Side-chain changes in a minibinder against a Straboviridae macro domain

The target is a macro domain-containing protein from Straboviridae.

Target sequence: MKIVKTDIFKYPCDAVCITTNGEIKKNGRAVMGAGVARSFRDKIKDIDLVFSYSLKQHGNVCRIFHKIGKVNIIAFPTKTLWQGHSDINLIRKSAKELNQLIIDNNLNTVLLPKPGCSNGGLIWNDVAKVLDEELHEHFENERVIIVYD

Starting minibinder sequence: LTKAEKVEKELKKKADAYVKAVKGSSNTAPFAALDSYDALIEEFMKIALKRITQKEANEVVAYVLSLIGEKQRQ

Folding the sequences together gives this model.
Amino acid sequence: MKIVKTDIFKYPCDAVCITTNGEIKKNGRAVMGAGVARSFRDKIKDIDLVFSYSLKQHGNVCRIFHKIGKVNIIAFPTKTLWQGHSDINLIRKSAKELNQLIIDNNLNTVLLPKPGCSNGGLIWNDVAKVLDEELHEHFENERVIIVYD
Amino acid sequence: LTKAEKVEKELKKKADAYVKAVKGSSNTAPFAALDSYDALIEEFMKIALKRITQKEANEVVAYVLSLIGEKQRQ
């Protein structure tokens, strides 16, 4: 498992994951209030509208919901509720779905922020084990790279 | 066509032009297209809000933006 301390907006990739929850605010925008999700909301204009559309059409699933230049933007659900802890079972489900996205879209370099660890309340060693079980081949071939700041 | 459908048609035309420009770019930096993307969104909202409500504009703009990713992957 390759782990890199880097600026997620500058590291070479063809896809980047945003750790997200499934909630939509009254104003119709997705909740992207903290962590990597907030960084993307601040950086990419109206990405919370685009993500809200994806949530409405497809639910709280791991999927490519946008693309900026050559970078695919992937929702990686870690929570069901915006004010909840991260759910290790949801992280496993999201990892299985990410595996299929990599295969289906021939993704070569996917950046994955540490899911559920900062404000999600999970221990990295437990999350890392789940991620390796579901994405093992992609970690061995450096198709998925864990990133943190 | 409804007002919202007319706006959608105009925005799709502009989205197609944006996708063509991005696909033709030789810039390999991960988020190189971000400035032109921001300009596109500002234009989309200006066009929409002249004809439809903010709620309708948010829905139409979000839909058209969702198509941009799919068009670039083709």

All structures and outcomes described here are computed predictions, and none has been tested by experiment.

The first variant combines Leu34Tyr in helix 2 with Leu65Phe in helix 3. In the starting design, Leu34 rests against target Lys43 and Ile44, and Leu65 against target Val50. The variant ranks worse than the start. Tyr34 keeps only target Ile44, while Phe65 trades Val50 for packing and a backbone hydrogen bond with target His66. Binder Glu42 also stops packing against target Lys45. The rings may fit these sites less well than leucine, although their effects cannot be separated.

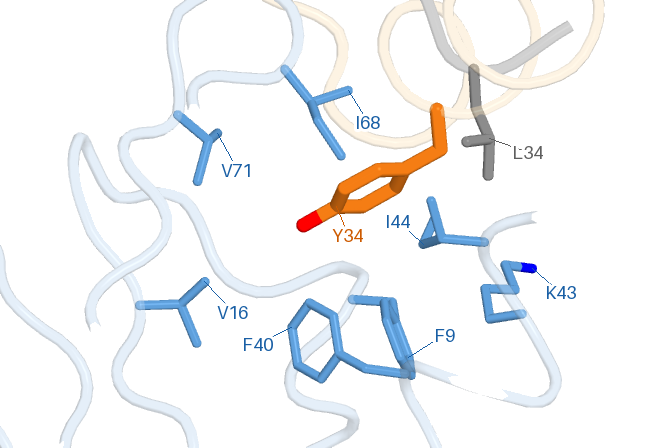
Leu34Tyr near target Lys43, Ile44 and Ile68, with the old side chain in gray, the new one in orange and target residues in blue. Each close-up shows one of several predicted models, with close polar atoms joined by dashes; the discussion ignores those that don't recur across predictions.

Again from the start, Val22Asn changes a helix 1 residue that touches target Gly69, and Asn58Phe a helix 3 residue that touches target Leu49. The pair is predicted to weaken binding greatly. No reliable bound arrangement emerges, so either the added polarity at position 22 or the added bulk at 58 could be responsible.

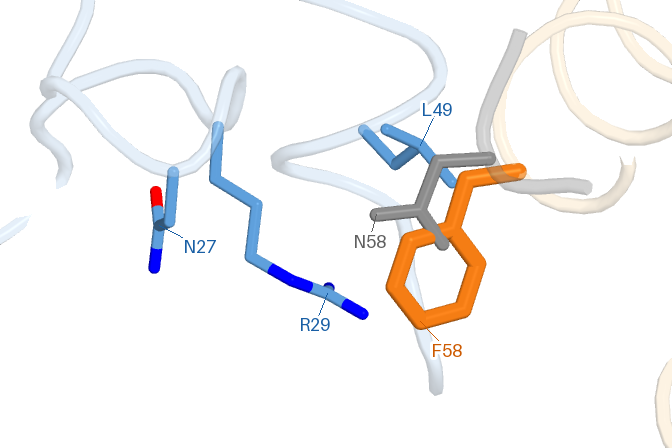
Asn58Phe with target Asn27, Arg29 and Leu49.

Glu42Gly is paired with Gln72Met. Glu42, in helix 2, forms a salt bridge with target Lys45, and Gln72, in helix 3, lies against target Lys67. The modelled interface deteriorates. Met72 keeps its packing and adds a backbone hydrogen bond to target Lys67, and binder Tyr18, Ser25 and Asn27 gain hydrogen bonds. However, Gly42 hardly reaches target Lys45, and binder Phe31 and Ile41 lose target Ile68 and Asp46, respectively. These losses, perhaps with glycine's poor helix-forming tendency, appear to outweigh the gains.

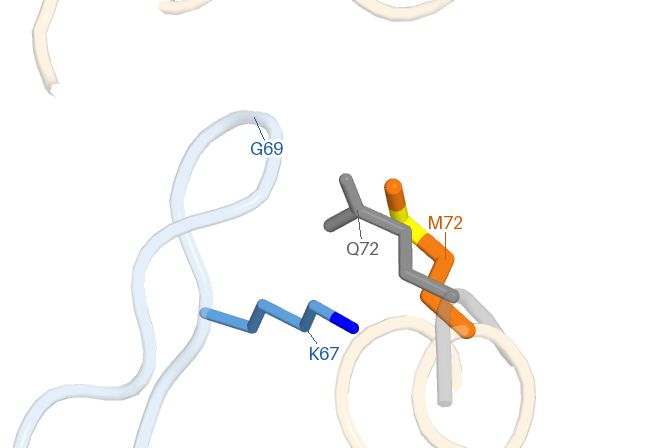
Gln72Met beside target Lys67 and Gly69.

Met45Val alters a helix 2 residue that only grazes target Asp46 and Leu49. This variant ranks far worse, and the model cannot place it with confidence. Such light contacts do not explain the result; the β-branched valine may disturb the binder's own helix or core.

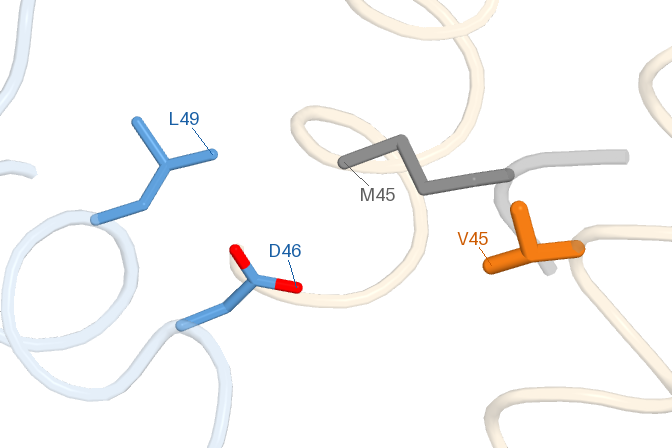
Met45Val with target Asp46 and Leu49.

Tyr37, in helix 2, lies against target Ile44, His66 and Ile68 and forms a hydrogen bond with that histidine. Tyr37Phe is expected to reduce affinity sharply, and its binding geometry is uncertain. Because only the hydroxyl is removed, the hydrogen bond probably helps fix the ring in its otherwise largely hydrophobic site.

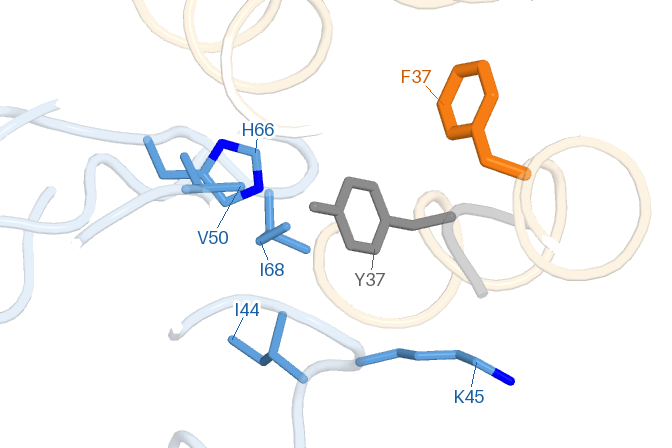
Tyr37Phe, overlaid on the earlier design's pose, with target Ile44, His66 and Ile68.

Phe31Thr changes a loop residue that sits among target Phe9, Phe40, Ile68, Val71 and Ile73. The variant ranks far worse and yields no dependable complex. Threonine is probably too small and too polar to fill this hydrophobic pocket.

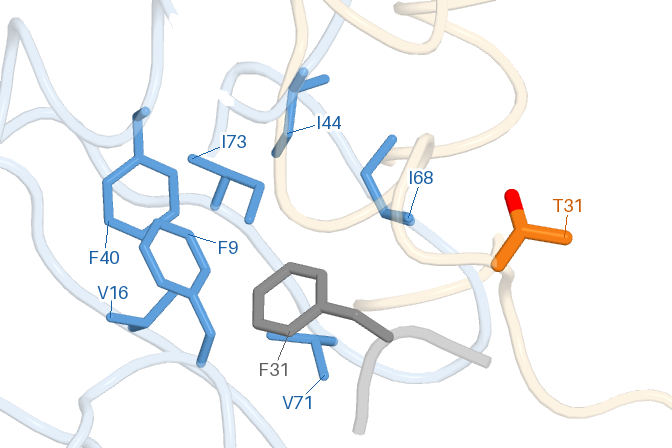
Phe31Thr, overlaid on the earlier design's pose, among target Phe9, Phe40, Ile68, Val71 and Ile73.

Ala62Leu and Gln72Leu both fall in helix 3, where Ala62 meets target Leu49 and Gln72 meets target Lys67. Together they are expected to hurt binding severely, and the binder's position is left unresolved. Leucine may crowd a close approach at position 62, but this variant alone cannot assign the effect.

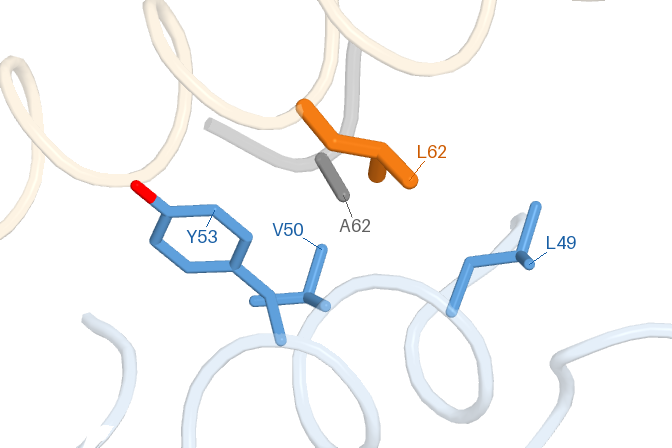
Ala62Leu facing target Leu49, Val50 and Tyr53.

Arg73Ile replaces a residue at the end of helix 3 that lightly brushes target Ile64, Lys67, Asn72 and Asn105. The ranking is essentially unchanged, and the start remains the current lead. Ile73 packs against target Ile64, and binder Gln72 gains a backbone hydrogen bond to target Lys67, but these peripheral contacts seem to bring little net benefit.

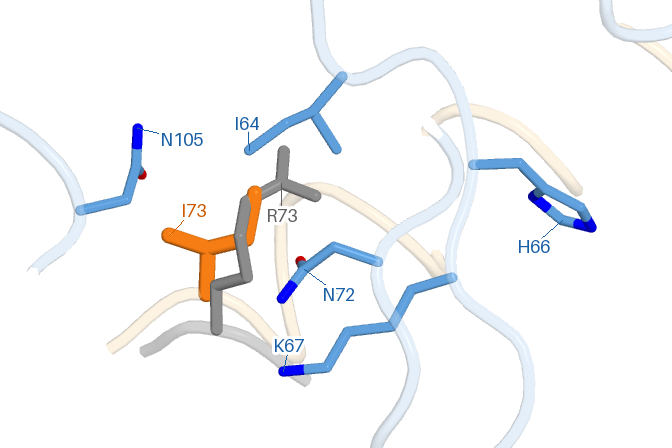
Arg73Ile near target Ile64, Lys67, Asn72 and Asn105.

The next variant changes the same arginine, as Arg73Gln, together with Pro30Leu. Pro30 lies in the loop and has marginal contact with target Phe9 through Pro12, Ile68, Lys70 and Val71. Predicted binding is much weaker, with no well-defined placement on the target. Since position 73 tolerates isoleucine, a plausible cause is the loss of a rigid proline next to binder Phe31, though neither change is tested alone.

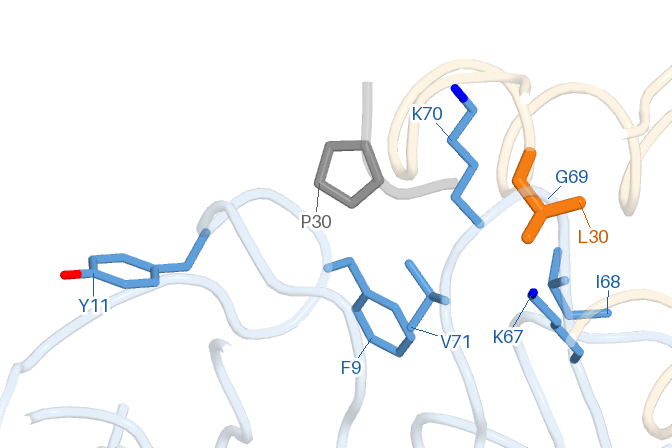
Pro30Leu, overlaid on the earlier design's pose, near target Phe9, Tyr11, Lys70 and Val71.

Ser66Thr adds a methyl group to a helix 3 residue that rests against target Tyr53. The change is predicted to strengthen binding greatly, and this variant becomes the current lead. Thr66 has the same partner, so no new contact accounts for the gain. The methyl group may simply fit more snugly against the aromatic ring.

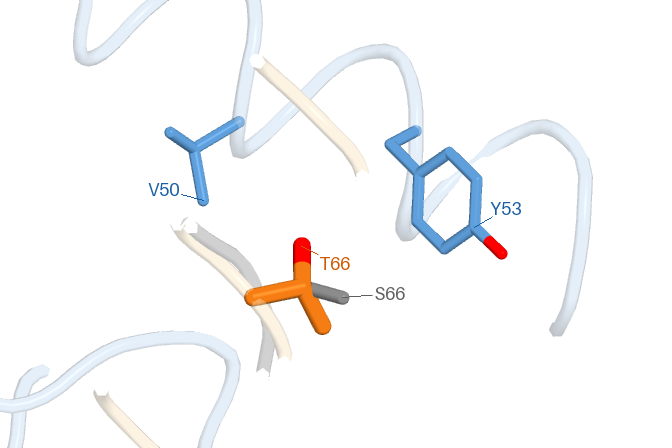
Ser66Thr with target Val50 and Tyr53.

With Thr66 in place, Leu65Gln changes the neighboring residue, which contacts target Val50. The variant ranks far worse than the current lead. Gln65 still reaches that valine, which suggests that the chemistry of the contact matters: a polar amide is costly to bury against a side chain that offers no hydrogen bond.

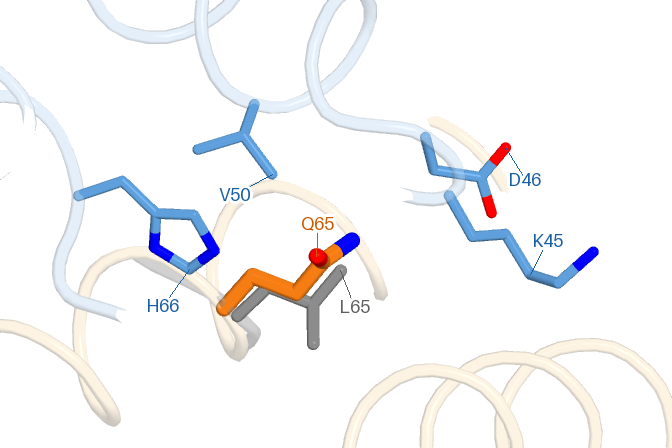
Leu65Gln near target Asp46, Val50 and His66.

Leu34Asp and Ile41Tyr are combined in helix 2. In the current lead, Leu34 touches target Lys43, Ile44 and Ile68, and Ile41 touches target Lys45 and Asp46. A large loss of affinity is expected, and the model gives no trustworthy bound structure. A charge beside the target isoleucines, a bulky ring at position 41, or both could be the cause.

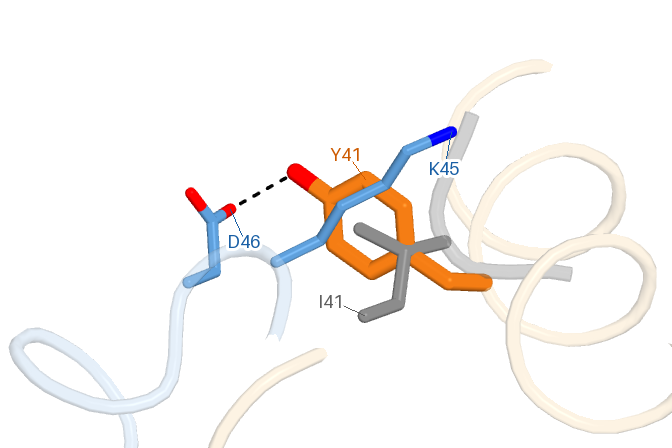
Ile41Tyr beside target Lys45 and Asp46.

Phe31Trp comes with Gln72Leu. Phe31 now contacts target Phe9, Phe40, Ile44, Ile68, Val71 and Ile73, while Gln72 lies against target Lys67 and hydrogen-bonds to its backbone. The modelled interface improves, and both changes join Thr66 in the current lead. Trp31 reaches target Val16, gives up Ile73 and retains the other pocket contacts. Leu72 packs against target Lys67 and makes a backbone hydrogen bond to it. Binder Arg73 also gains packing on that lysine, while binder Leu34 loses target Ile44. The larger indole may fill the pocket more fully, although the credit cannot be divided. The tolerance of Leu72 here points to Ala62Leu as the likelier problem in their earlier pairing.

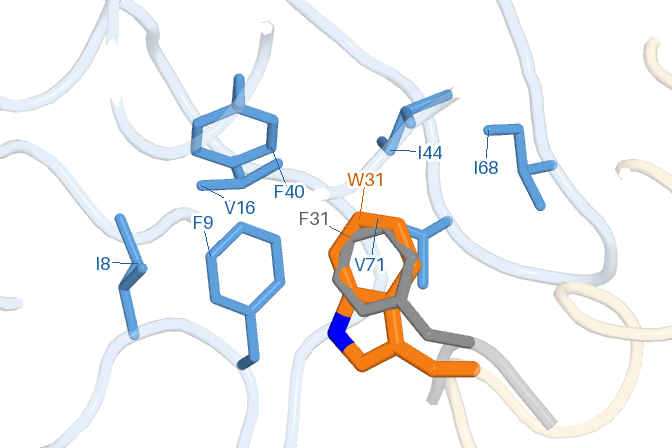
Phe31Trp among target Phe9, Val16, Phe40, Ile44, Ile68 and Val71.

Ala62Leu is next combined with Tyr63Met. These adjacent helix 3 positions contact target Leu49 and Tyr53, respectively. The variant ranks far worse and cannot be reliably positioned. Both variants containing Leu62 behave this way, consistent with limited room at that site, although losing the aromatic ring at 63 may contribute.

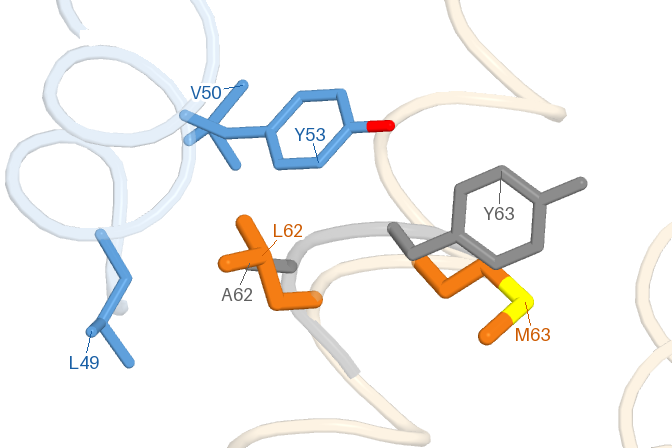
Ala62Leu and Tyr63Met with target Leu49, Val50 and Tyr53.

Tyr63Phe and Gly69Asn also lie in helix 3, where Tyr63 rests on target Tyr53 and Gly69 only skirts target His66 and Lys67. The pair is expected to reduce affinity. Phe63 keeps its contact, and Asn69 packs against both nearby target residues, hydrogen-bonding to His66 and the Lys67 backbone. Binder Tyr37 and Asp38 gain contacts with target Lys45, but binder Leu72 loses its hydrogen bond to target Lys67, and binder Arg73 no longer packs against target Ile64. The contacts do not clearly explain the outcome; the new side chain at 69 may displace the end of the helix.

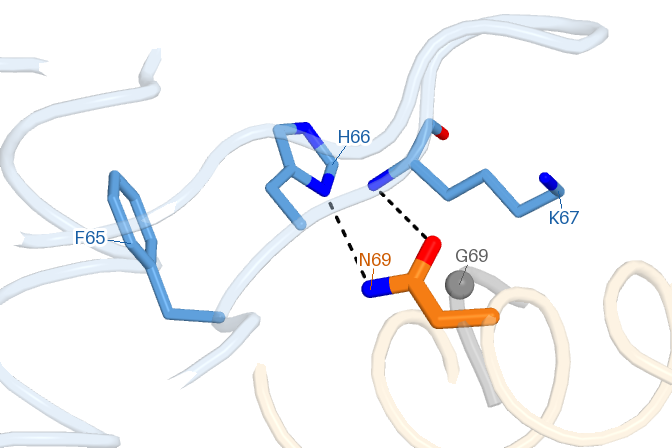
Gly69Asn beside target Phe65, His66 and Lys67.

Trp31Leu changes the loop residue enclosed by target Phe9, Val16, Phe40, Ile44, Ile68 and Val71. The modelled interface deteriorates sharply. Leu31 retains only target Phe9, although binder Leu34 regains target Ile44. Taken with the threonine variant, this suggests that the pocket needs the size and shape of an aromatic ring as well as hydrophobicity.

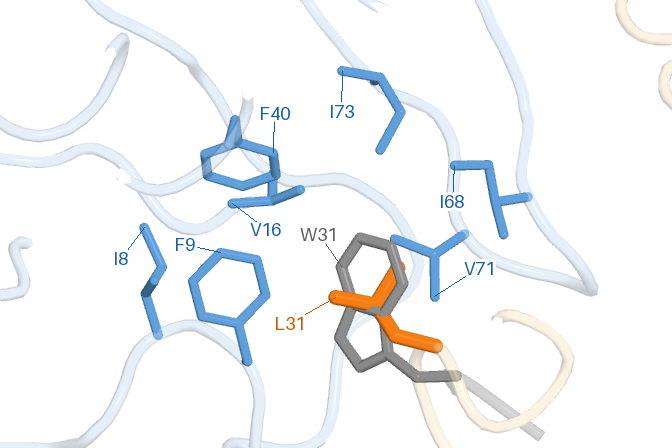
Trp31Leu among target Phe9, Val16, Phe40, Ile68 and Val71.

Asp38Asn and Ile41Ala lie a turn apart in helix 2. Asp38 makes only slight contact with target Lys45, whereas Ile41 packs against target Lys45 and Asp46. The variant ranks better and becomes the current lead. Asn38 hydrogen-bonds to the backbone of target Lys43 and Lys45, and both new residues pack against Lys45. Binder Pro30 and Asn58 gain hydrogen bonds to the backbone of target Lys70 and Asn27, respectively, and binder Arg73 gains one to target Asn105. The binder loses the Glu42 salt bridge and the Leu72 backbone hydrogen bond. Unlike aspartate, asparagine can donate hydrogen bonds to backbone carbonyls, and alanine may let the helix approach more closely, but neither contribution is isolated.

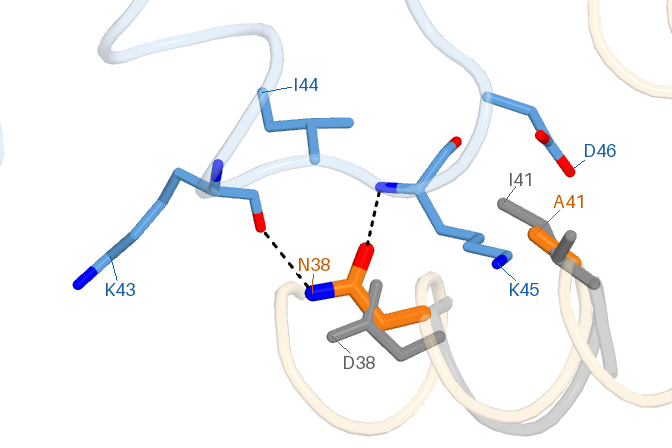
Asp38Asn and Ile41Ala with target Lys43, Ile44, Lys45 and Asp46.

This variant is the best of the series. It carries Phe31Trp, Asp38Asn, Ile41Ala, Ser66Thr and Gln72Leu, ranks far better than the start, and has a confidently predicted interface.

Final sequence: LTKAEKVEKELKKKADAYVKAVKGSSNTAPWAALDSYNALAEEFMKIALKRITQKEANEVVAYVLTLIGEKLRQ

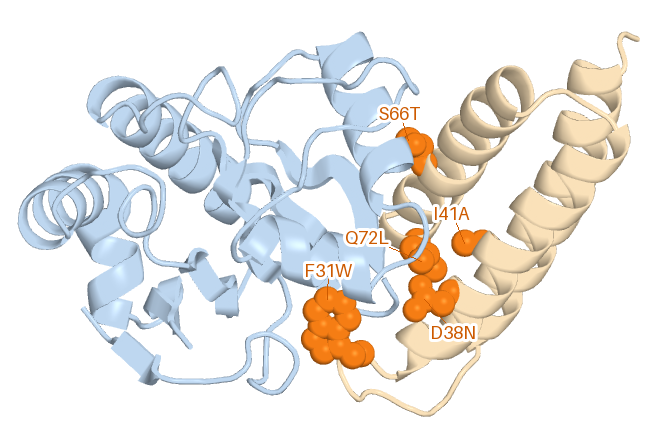
The whole final complex, with the target in pale blue, the binder in pale orange and side chains that differ from the start as orange spheres.

Against this target, the predictions favor a large aromatic residue at binder position 31, tryptophan in the best design, in the pocket around target Phe9, Val16, Ile68 and Val71. In helix 2, they favor tyrosine at 37, with its hydroxyl bonded to target His66. Paired changes support keeping Pro30 and Leu34, and placing asparagine at 38 with alanine at 41 along target Lys43 to Lys45. In helix 3, the preferred residues are threonine at 66 against target Tyr53, leucine at 65 against target Val50 and, less certainly, a small residue at 62 against target Leu49. Binder Tyr63 also covers target Tyr53, while positions 72 and 73 appear more permissive.

The predictions disfavor smaller, nonaromatic residues at 31, removal of the hydroxyl at 37, valine at 45 and a polar side chain at 65. On the evidence of combined changes, a negative charge at 34 and extra bulk at 41, 58 or 62 are also best avoided. Additional hydrogen bonds alone are a poor guide, since variants can gain them and still rank worse.